The binder covers a largely helical surface of a TetR family transcriptional regulator from Agrococcus casei. This surface includes a short loop and exposes both nonpolar and charged side chains. All structures and binding effects described here are computed, not measured.

Target sequence: MQAATELFLRHGPDVTIRQIADRAGVSVGTVMGVADKDGLIVRVLDTVIADLPMPAPSVSPDATTAVMQQLTPFVEWFSNHVDLARAYLAVLVSGRQSSQVFESLAQRLISSIAAVLGDEPEAKVTAHLIHRAYLGELMIWAGSGDTSPTPTLENLRRSVRTSIGSSTLT

Starting binder sequence: SEAERLIRARGEIPEDDPEGRFYINMAIAHAELAENANSSTARFINTQLSEWYQDLLEFHRRAQ

Folding the sequences together gives this model.
């Protein structure tokens, strides 16, 4: 796994099983005995994502900014590894592999967003709404061919503002 | 499909509203992908995307 992690993070998803085997000093058969390439991509990304620190609780008085501070590091991390992130998301959405790490991150992000929004009766509902927008914008970005996260972050910020505003309507 | 029936039951789309029609069609497509998903992660993602397009439809209706 360490050889796969180094090669995928440095070179993207086009790394071959042979290249991984050569780096690790093992046979191709040994690598393929662990997982196929889709499985290796998911395992690599799961390991890296599981080790990403959650952002510190925001102290911003602006709720939209505070929520964005929780989400931006993850959008930026994916944008710094765009081709690998696209391959990972494509494998997961198609059902070729599953990831408890991805699903657990979703719950952690929802909880983080809810905590930023305080003890409001609707904080959890609003956090779910915001997380759906985050995932949606991430998936559109993954399909778009764009490498810059800036339009995605701008769209997400707008969605976050709208979601927070809608929670205060009567 | 069952997903299409349930989503359409939540409200009608005016015939001259291409943005609303896009959102409901995307919500239905993702809900059907979730029904047919072969992993928990694919089901989760497609369910979330279907619900996101329904959220967008709701905000769109309020802005009308």
């Amino acid at each position: 796994m360490q050889a796969a992690t180094e090669l995928f993070l440095r070179h993207g998803p086009d790394v071959t099983i042979r290249q991984i085997a050569d780096r690790a000093g093992v046979s191709v058969g040994t690598v393929m005995g662990v997982a196929d390439k889709d499985g290796l991509i998911v395992r690599v990304l799961d390991t890296v994502i599981a080790d990403l620190p959650m952002p510190a609780p925001s102290v911003s008085p602006d709720a939209t900014t505070a929520v964005m501070q929780q989400l931006t590091p993850f959008v930026e991390w994916f944008s710094n590894h765009v081709d690998l992130a696209r391959a990972y998301l494509a494998v997961l959405v198609s059902g070729r592999q599953s990831s408890q790490v991805f699903e657990s991150l979703a719950q952690r992000l929802i909880s983080s967003i809810a905590a930023v929004l305080g003890d409001e009766p609707e904080a959890k509902v609003t956090a779910h709404l915001i997380h759906r927008a985050y995932l949606g914008e991430l998936m559109i970005w993954a399909g778009s061919g764009d490498t810059s996260p800036t339009p995605t972050l701008e769209n997400l910020r707008r969605s976050v503002r709208t979601s927070i505003g809608s929670s205060t309507l009567t | 499909s069952e997903a299409e029936r349930l989503i359409r039951a939540r409200g009608e789309i005016p015939e001259d509203d291409p943005e609303g029609r896009f959102y409901i069609n995307m919500a239905i497509a993702h809900a059907e992908l979730a029904e047919n998903a072969n992993s928990s992660t694919a089901r989760f993602i497609n369910t979330q995307l279907s619900e996101w397009y329904q959220d967008l439809l709701e905000f769109h209706r309020r802005a009308q």

The binder's third helix and the loop preceding it lie against the target, from around target Gly95 at one end to target Ser166 at the other. Each candidate carries substitutions in the binder and is compared with the template, the best design up to that point.

## Candidate 1

The substitution p.Phe59Tyr alters a ring that rests on target Leu129, Thr162 and Ser166. Predicted binding stays essentially level, and the template is kept. Tyrosine retains only the Thr162 contact, which suggests that this end of the interface is tolerant.

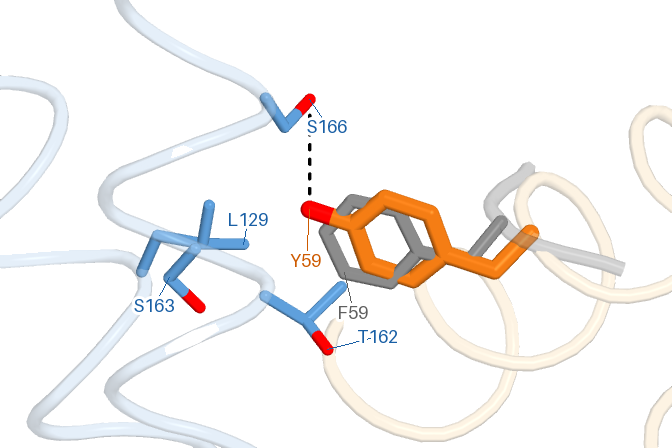
The p.Phe59Tyr site near target Leu129, Thr162 and Ser166, with the old side chain gray, the new one orange and target residues blue. Throughout, dashed lines are the polar contacts of just the one model drawn; a bond that most other predictions lack is treated as absent in the text.

## Candidate 2

In p.Asn38Leu + p.Ile45Phe + p.Gln48Glu, Asn38 originally meets target Gly95, Ile45 meets target Leu92, Val93 and Phe102, and Gln48 meets target Arg132 and Leu135. Against the template, the variant is predicted to bind more weakly and is dropped. Phe45 additionally reaches target Leu89, Leu135 and Met139, while Glu48 forms no salt bridge and the binder's loop loosens from Gly95. Wider nonpolar contact thus need not help, although no substitution is individually implicated.

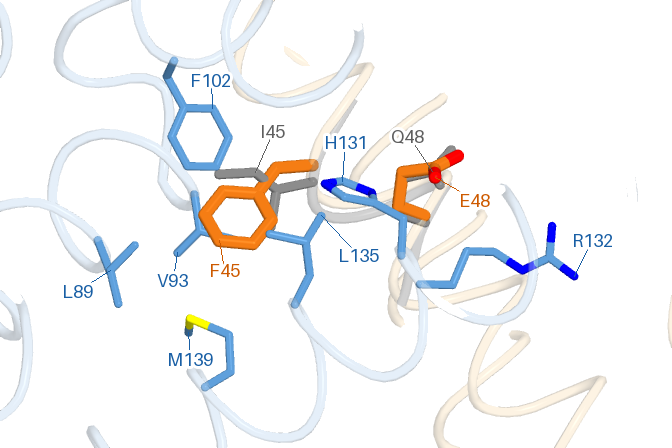
The p.Ile45Phe and p.Gln48Glu sites with target Val93, Phe102, Arg132, Leu135 and Met139.

## Candidate 3

The substitution p.Phe59Leu returns to the ring beside target Leu129, Thr162 and Ser166. The target is expected to find this variant an equivalent partner, so the template stands. Leucine, like tyrosine, touches only Thr162, implying that an aromatic ring is dispensable here.

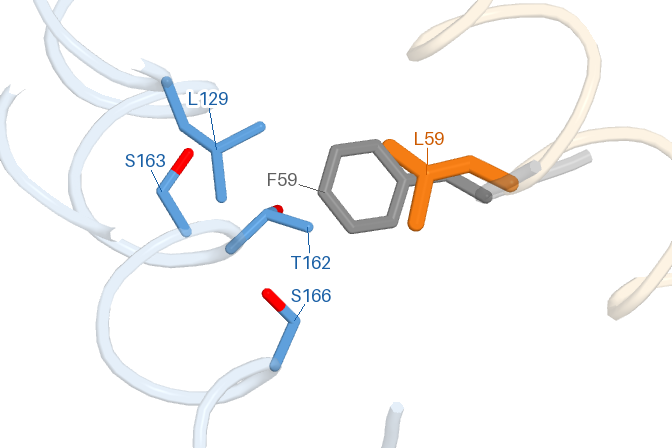
The p.Phe59Leu site with target Leu129, Thr162 and Ser166.

## Candidate 4

In p.Glu15Arg + p.Asn38Arg + p.Asn46His, Glu15 has no lasting target contact, Asn38 lies against target Gly95, and Asn46 grazes target Val93. The binder is predicted to bind better and becomes the template. His46 hydrogen-bonds to the Val93 backbone, Arg38 stays on Gly95, and Arg15 remains off the interface. The new bond is a plausible contributor, but the effects are not separated.

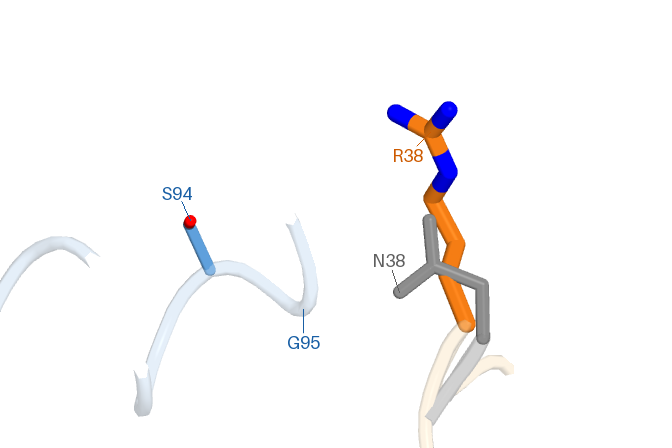
The p.Asn38Arg site with target Ser94 and Gly95.

## Candidate 5

The substitution p.Arg21Gln affects a residue in the binder's second helix with no persistent target contact. Computed binding is about the same as for the template, which is retained. Glutamine also stays clear of the target, consistent with a neutral change.

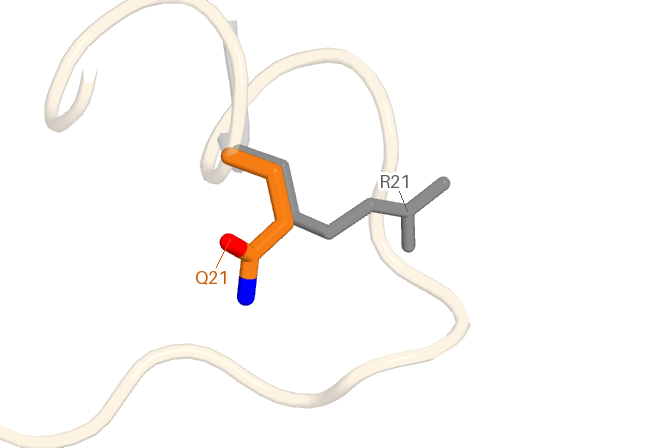
The p.Arg21Gln site, with no target residue close enough to be drawn.

## Candidate 6

The substitution p.Trp52Phe replaces an indole lying across target Arg132, Ala133, Gly136 and Ile140. Predicted binding goes down, and tryptophan is kept. Phenylalanine touches the same residues, but probably covers less of the shallow surface left open by the small Ala133 and Gly136.

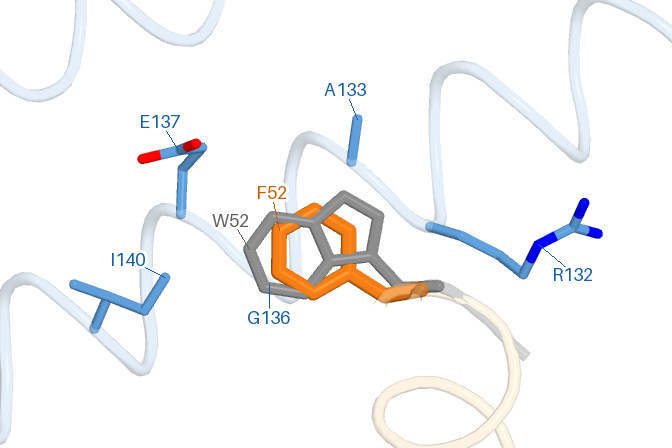
The p.Trp52Phe site with target Arg132, Ala133, Gly136 and Ile140.

## Candidate 7

The substitution p.Leu49Asp changes a side chain packed against target Met139. Relative to the template, the variant is predicted to bind far more weakly and is discarded. No reliable binding arrangement emerges. A likely reason is the cost of stripping water from a carboxylate to place it against nonpolar methionine.

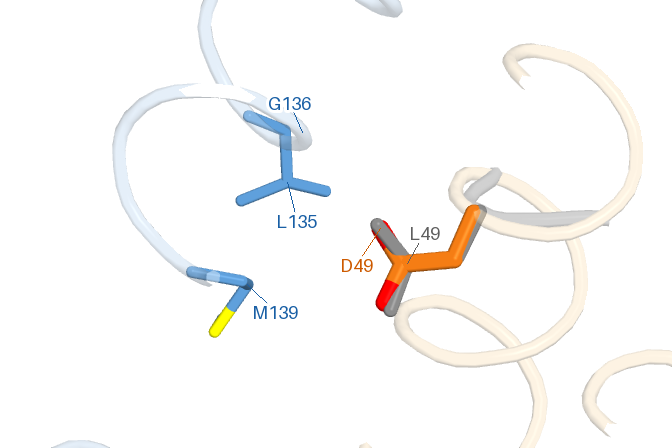
The p.Leu49Asp variant superposed on the template's pose, with target Leu135, Gly136 and Met139.

## Candidate 8

In p.Ala42Val + p.Leu49Pro + p.Glu51Tyr, Ala42 initially skims target Leu92 through Gly95, Leu49 contacts target Met139, and Glu51 forms a salt bridge with target Arg132. The target is expected to find this a much looser partner, and the template stands. The complex cannot be modelled confidently. Proline may distort the binding helix and tyrosine cannot keep the charge pair, but their shares are unknown.

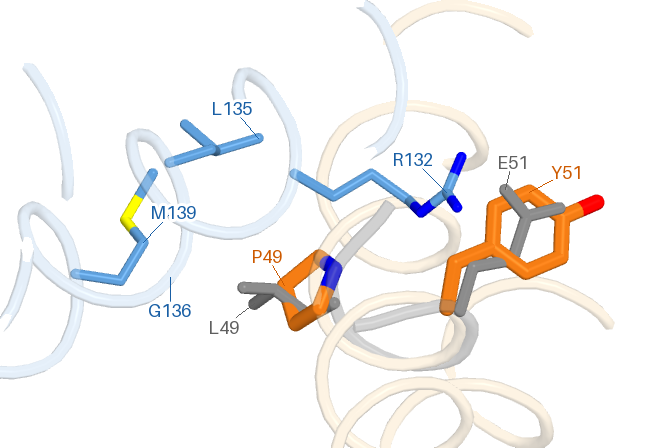
The p.Leu49Pro and p.Glu51Tyr sites superposed on the template's pose, with target Arg132, Leu135 and Met139.

## Candidate 9

The set p.Ala42Tyr + p.Leu49Gln + p.Trp52Gln alters Ala42, close to target Leu92 through Gly95, Leu49, on target Met139, and Trp52, over target Gly136 and its neighbours. Modelled binding is far worse, and the set is not retained. Its placement on the target is uncertain. The glutamines presumably sacrifice nonpolar packing, while tyrosine may crowd the target.

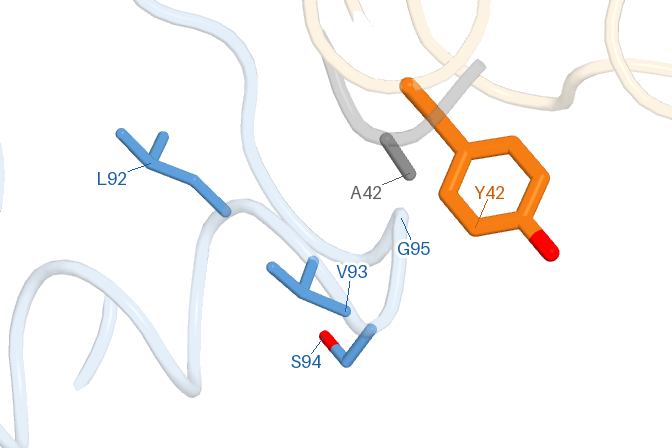
The p.Ala42Tyr site with target Leu92, Val93, Ser94 and Gly95.

## Candidate 10

The substitution p.Arg38Ser shortens a loop residue that leans on target Gly95. Predicted binding is comparable to that of the template, so Arg38 stays. Serine hydrogen-bonds to the Gly95 backbone, apparently an adequate alternative. A long, positive side chain therefore seems unnecessary here.

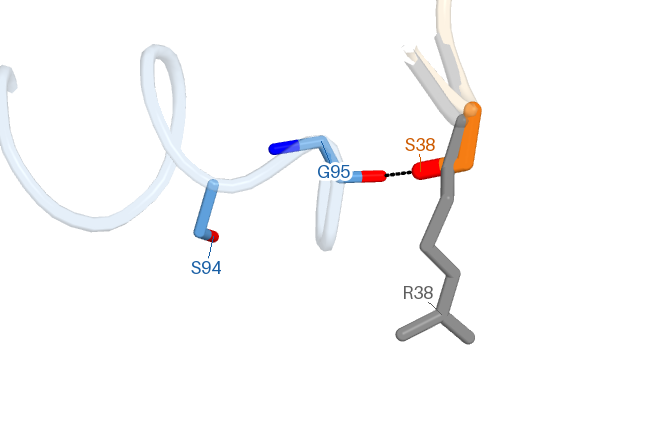
The p.Arg38Ser site with target Ser94 and Gly95.

## Candidate 11

The substitution p.Glu58Ala concerns a residue on the binding helix that makes no sustained contact with the target. Predicted binding goes up, and this variant becomes the template. Alanine makes no such contact either, so contacts do not explain the gain. Its strong helix preference or the removal of negative charge may contribute.

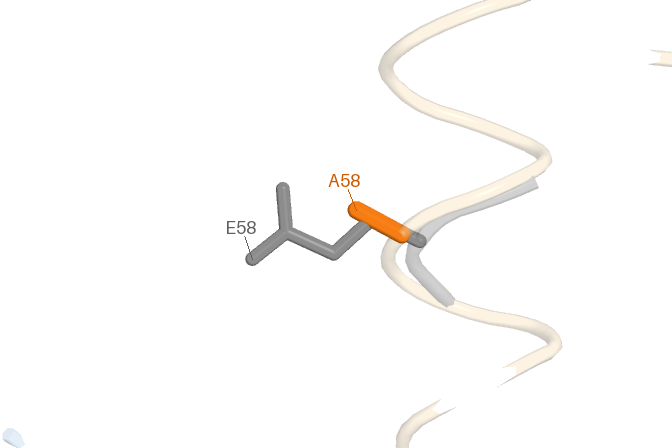
The p.Glu58Ala site, with no target residue near enough to be shown.

## Candidate 12

The substitution p.Asp55Gly removes a side chain that touches target Leu129 and forms a salt bridge with target Arg132. Compared with the template, the variant is computed to bind more weakly and is set aside. Both interactions disappear, and binder Phe44 and Phe59 lose contact with target Glu103 and Leu129, respectively. The missing charge pair and glycine's flexibility could each be responsible.

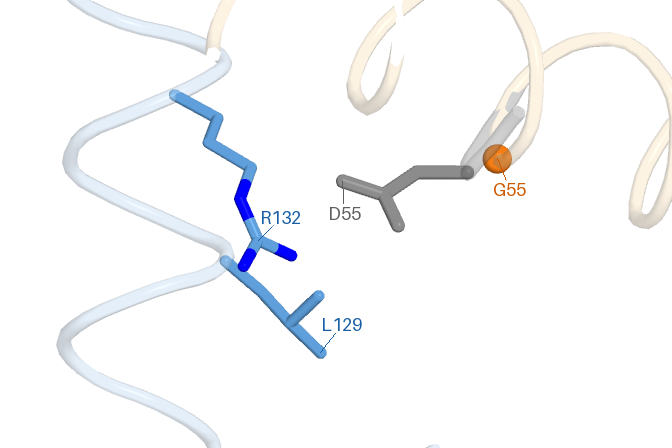
The p.Asp55Gly site with target Leu129 and Arg132.

## Candidate 13

In p.Ile45Leu + p.Glu51Met + p.Trp52Tyr, Ile45 starts against target Leu92, Val93, Phe102 and Met139, Glu51 pairs with target Arg132, and Trp52 spans target Arg132, Ala133, Gly136 and Ile140. The target is predicted to find this a looser partner, leaving the template unchanged. Leu45 loses Met139, Met51 touches Arg132 without a salt bridge, and Tyr52 gives up Ile140 while hydrogen-bonding to target Glu137 and Ser159. The new bonds apparently do not offset the combined losses.

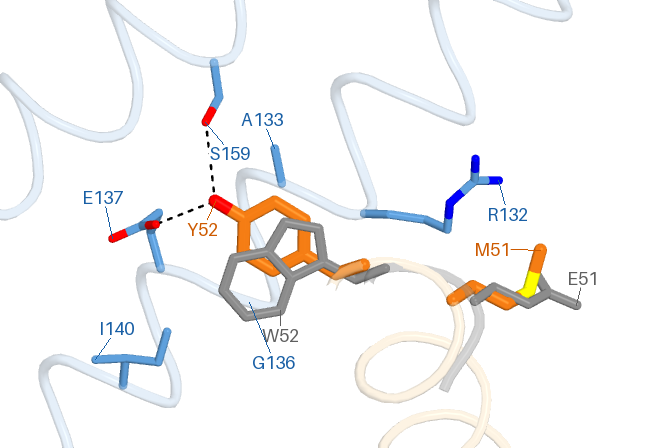
The p.Trp52Tyr and p.Glu51Met sites with target Arg132, Glu137, Ile140 and Ser159.

## Candidate 14

The set p.Arg38Phe + p.His46Arg + p.Asp55Met replaces Arg38, on target Gly95 and Arg96, His46, bonded to the target Val93 backbone, and Asp55, beside target Leu129 and paired with Arg132. The binder is expected to bind far worse and is not carried forward. No dependable complex is obtained. Losing polar interactions at separate points along the helix could account for this.

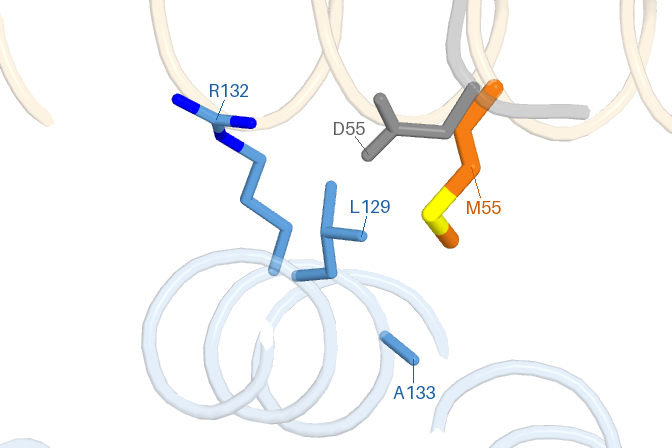
The p.Asp55Met site with target Leu129, Arg132 and Ala133.

## Candidate 15

In p.Phe44Arg + p.Leu49Arg + p.Glu51Arg, the original residues contact target Phe102, Glu103 and Ala106 (Phe44), Met139 (Leu49) and Arg132 (Glu51). Predicted binding is much weaker than for the template, which remains in place. The model settles on no convincing orientation. Together, the arginines probably bring charge into nonpolar contacts and turn attraction to Arg132 into repulsion.

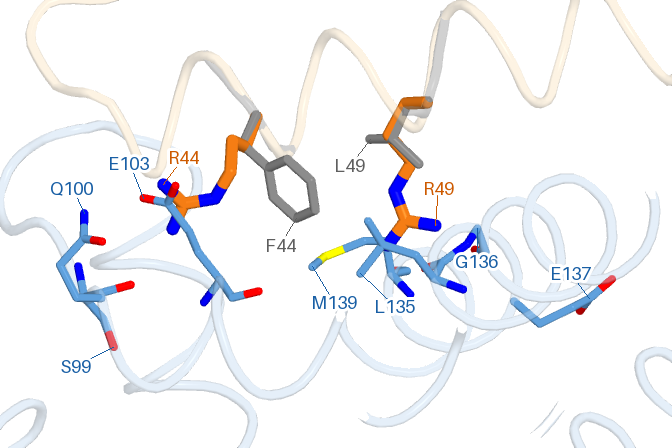
The p.Leu49Arg and p.Phe44Arg sites superposed on the template's pose, with target Glu103, Leu135 and Met139.

## Candidate 16

The substitution p.Thr41Asp alters a residue that nestles against target Leu92, Ser98 and Glu103. Thr41 also hydrogen-bonds to the target Ser99 backbone and, through both side chain and backbone, to Glu103. Predicted binding falls sharply, and threonine is kept. The variant cannot be placed with confidence. Aspartate lacks threonine's hydroxyl donor and methyl group, and would likely repel Glu103.

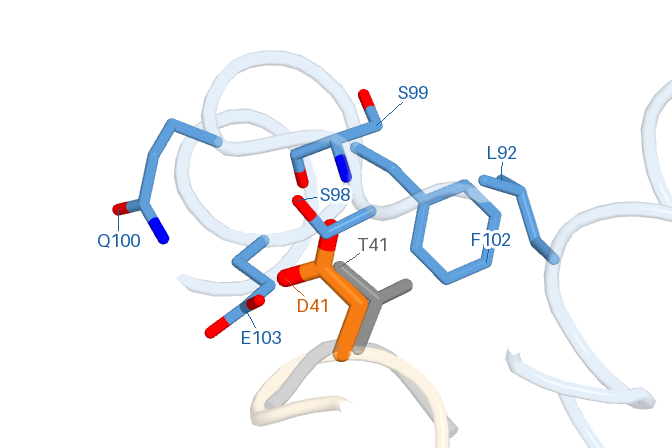
The p.Thr41Asp variant superposed on the template's pose, with target Leu92, Ser98, Ser99 and Glu103.

## Candidate 17

In p.Ser40Leu + p.Leu49Ile + p.Asp55Asn, Ser40 originally hydrogen-bonds to target Glu103, Leu49 sits on target Met139, and Asp55 contacts target Leu129 and pairs with Arg132. Against the template, the variant is modelled as binding far more weakly and is dropped. Ile49 keeps Met139 and Asn55 keeps Leu129, but the salt bridge is gone and Leu40 only brushes Glu103. These polar losses may explain the decline, though a cost from isoleucine is not excluded.

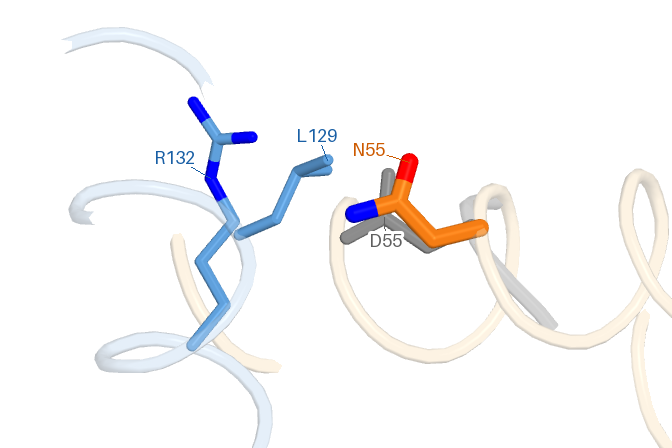
The p.Asp55Asn site with target Leu129 and Arg132.

## Candidate 18

The set p.Arg38Gln + p.Phe44Tyr + p.Asp55Pro changes Arg38, on target Gly95 and Arg96, Phe44, on target Phe102, Glu103 and Ala106, and Asp55, at target Leu129 and Arg132. The target is expected to find this a far looser partner, and the template stands. Gln38 scarcely reaches Gly95, while Tyr44 keeps Ala106 but trades its other contacts for target His131. Pro55 disengages, and binder Phe59 loses target Leu129 and Thr162. Helix distortion by proline is one possible cause.

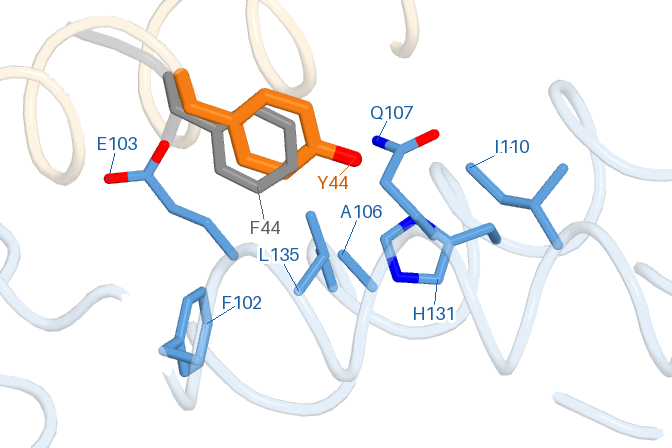
The p.Phe44Tyr site with target Phe102, Glu103, Ala106 and His131.

## Final design and requirements of the target

The best design is candidate 11, carrying p.Glu15Arg + p.Asn38Arg + p.Asn46His + p.Glu58Ala. It is predicted to bind far better than the starting design, with a confidently modelled interface.

Final binder sequence: SEAERLIRARGEIPRDDPEGRFYINMAIAHAELAENARSSTARFIHTQLSEWYQDLLAFHRRAQ

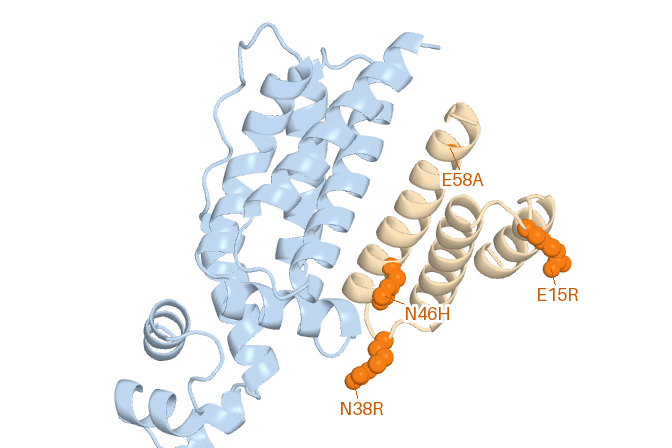
The final complex, with the target pale blue, the binder pale orange and side chains that differ from the start as orange spheres.

The predictions favor an intact helix with a nonpolar centre and polar anchors on either side. Single substitutions support threonine at binder position 41 beside target Glu103, leucine at 49 against target Met139, tryptophan at 52 over target Gly136, and aspartate at 55 paired with target Arg132.

Evidence from combined substitutions is less direct. It favors keeping binder Ser40 as a donor to target Glu103, Phe44 and Ile45 around target Phe102, His46 at the target Val93 backbone, and Glu51 against target Arg132. Binder position 38 accepts arginine or serine, position 59 accepts phenylalanine, tyrosine or leucine, and alanine is preferred to glutamate at 58.

The predictions argue against negative charge at binder positions 41 and 49, a smaller ring at 52, loss of the acidic partners of target Arg132, and glycine or proline within the binding helix.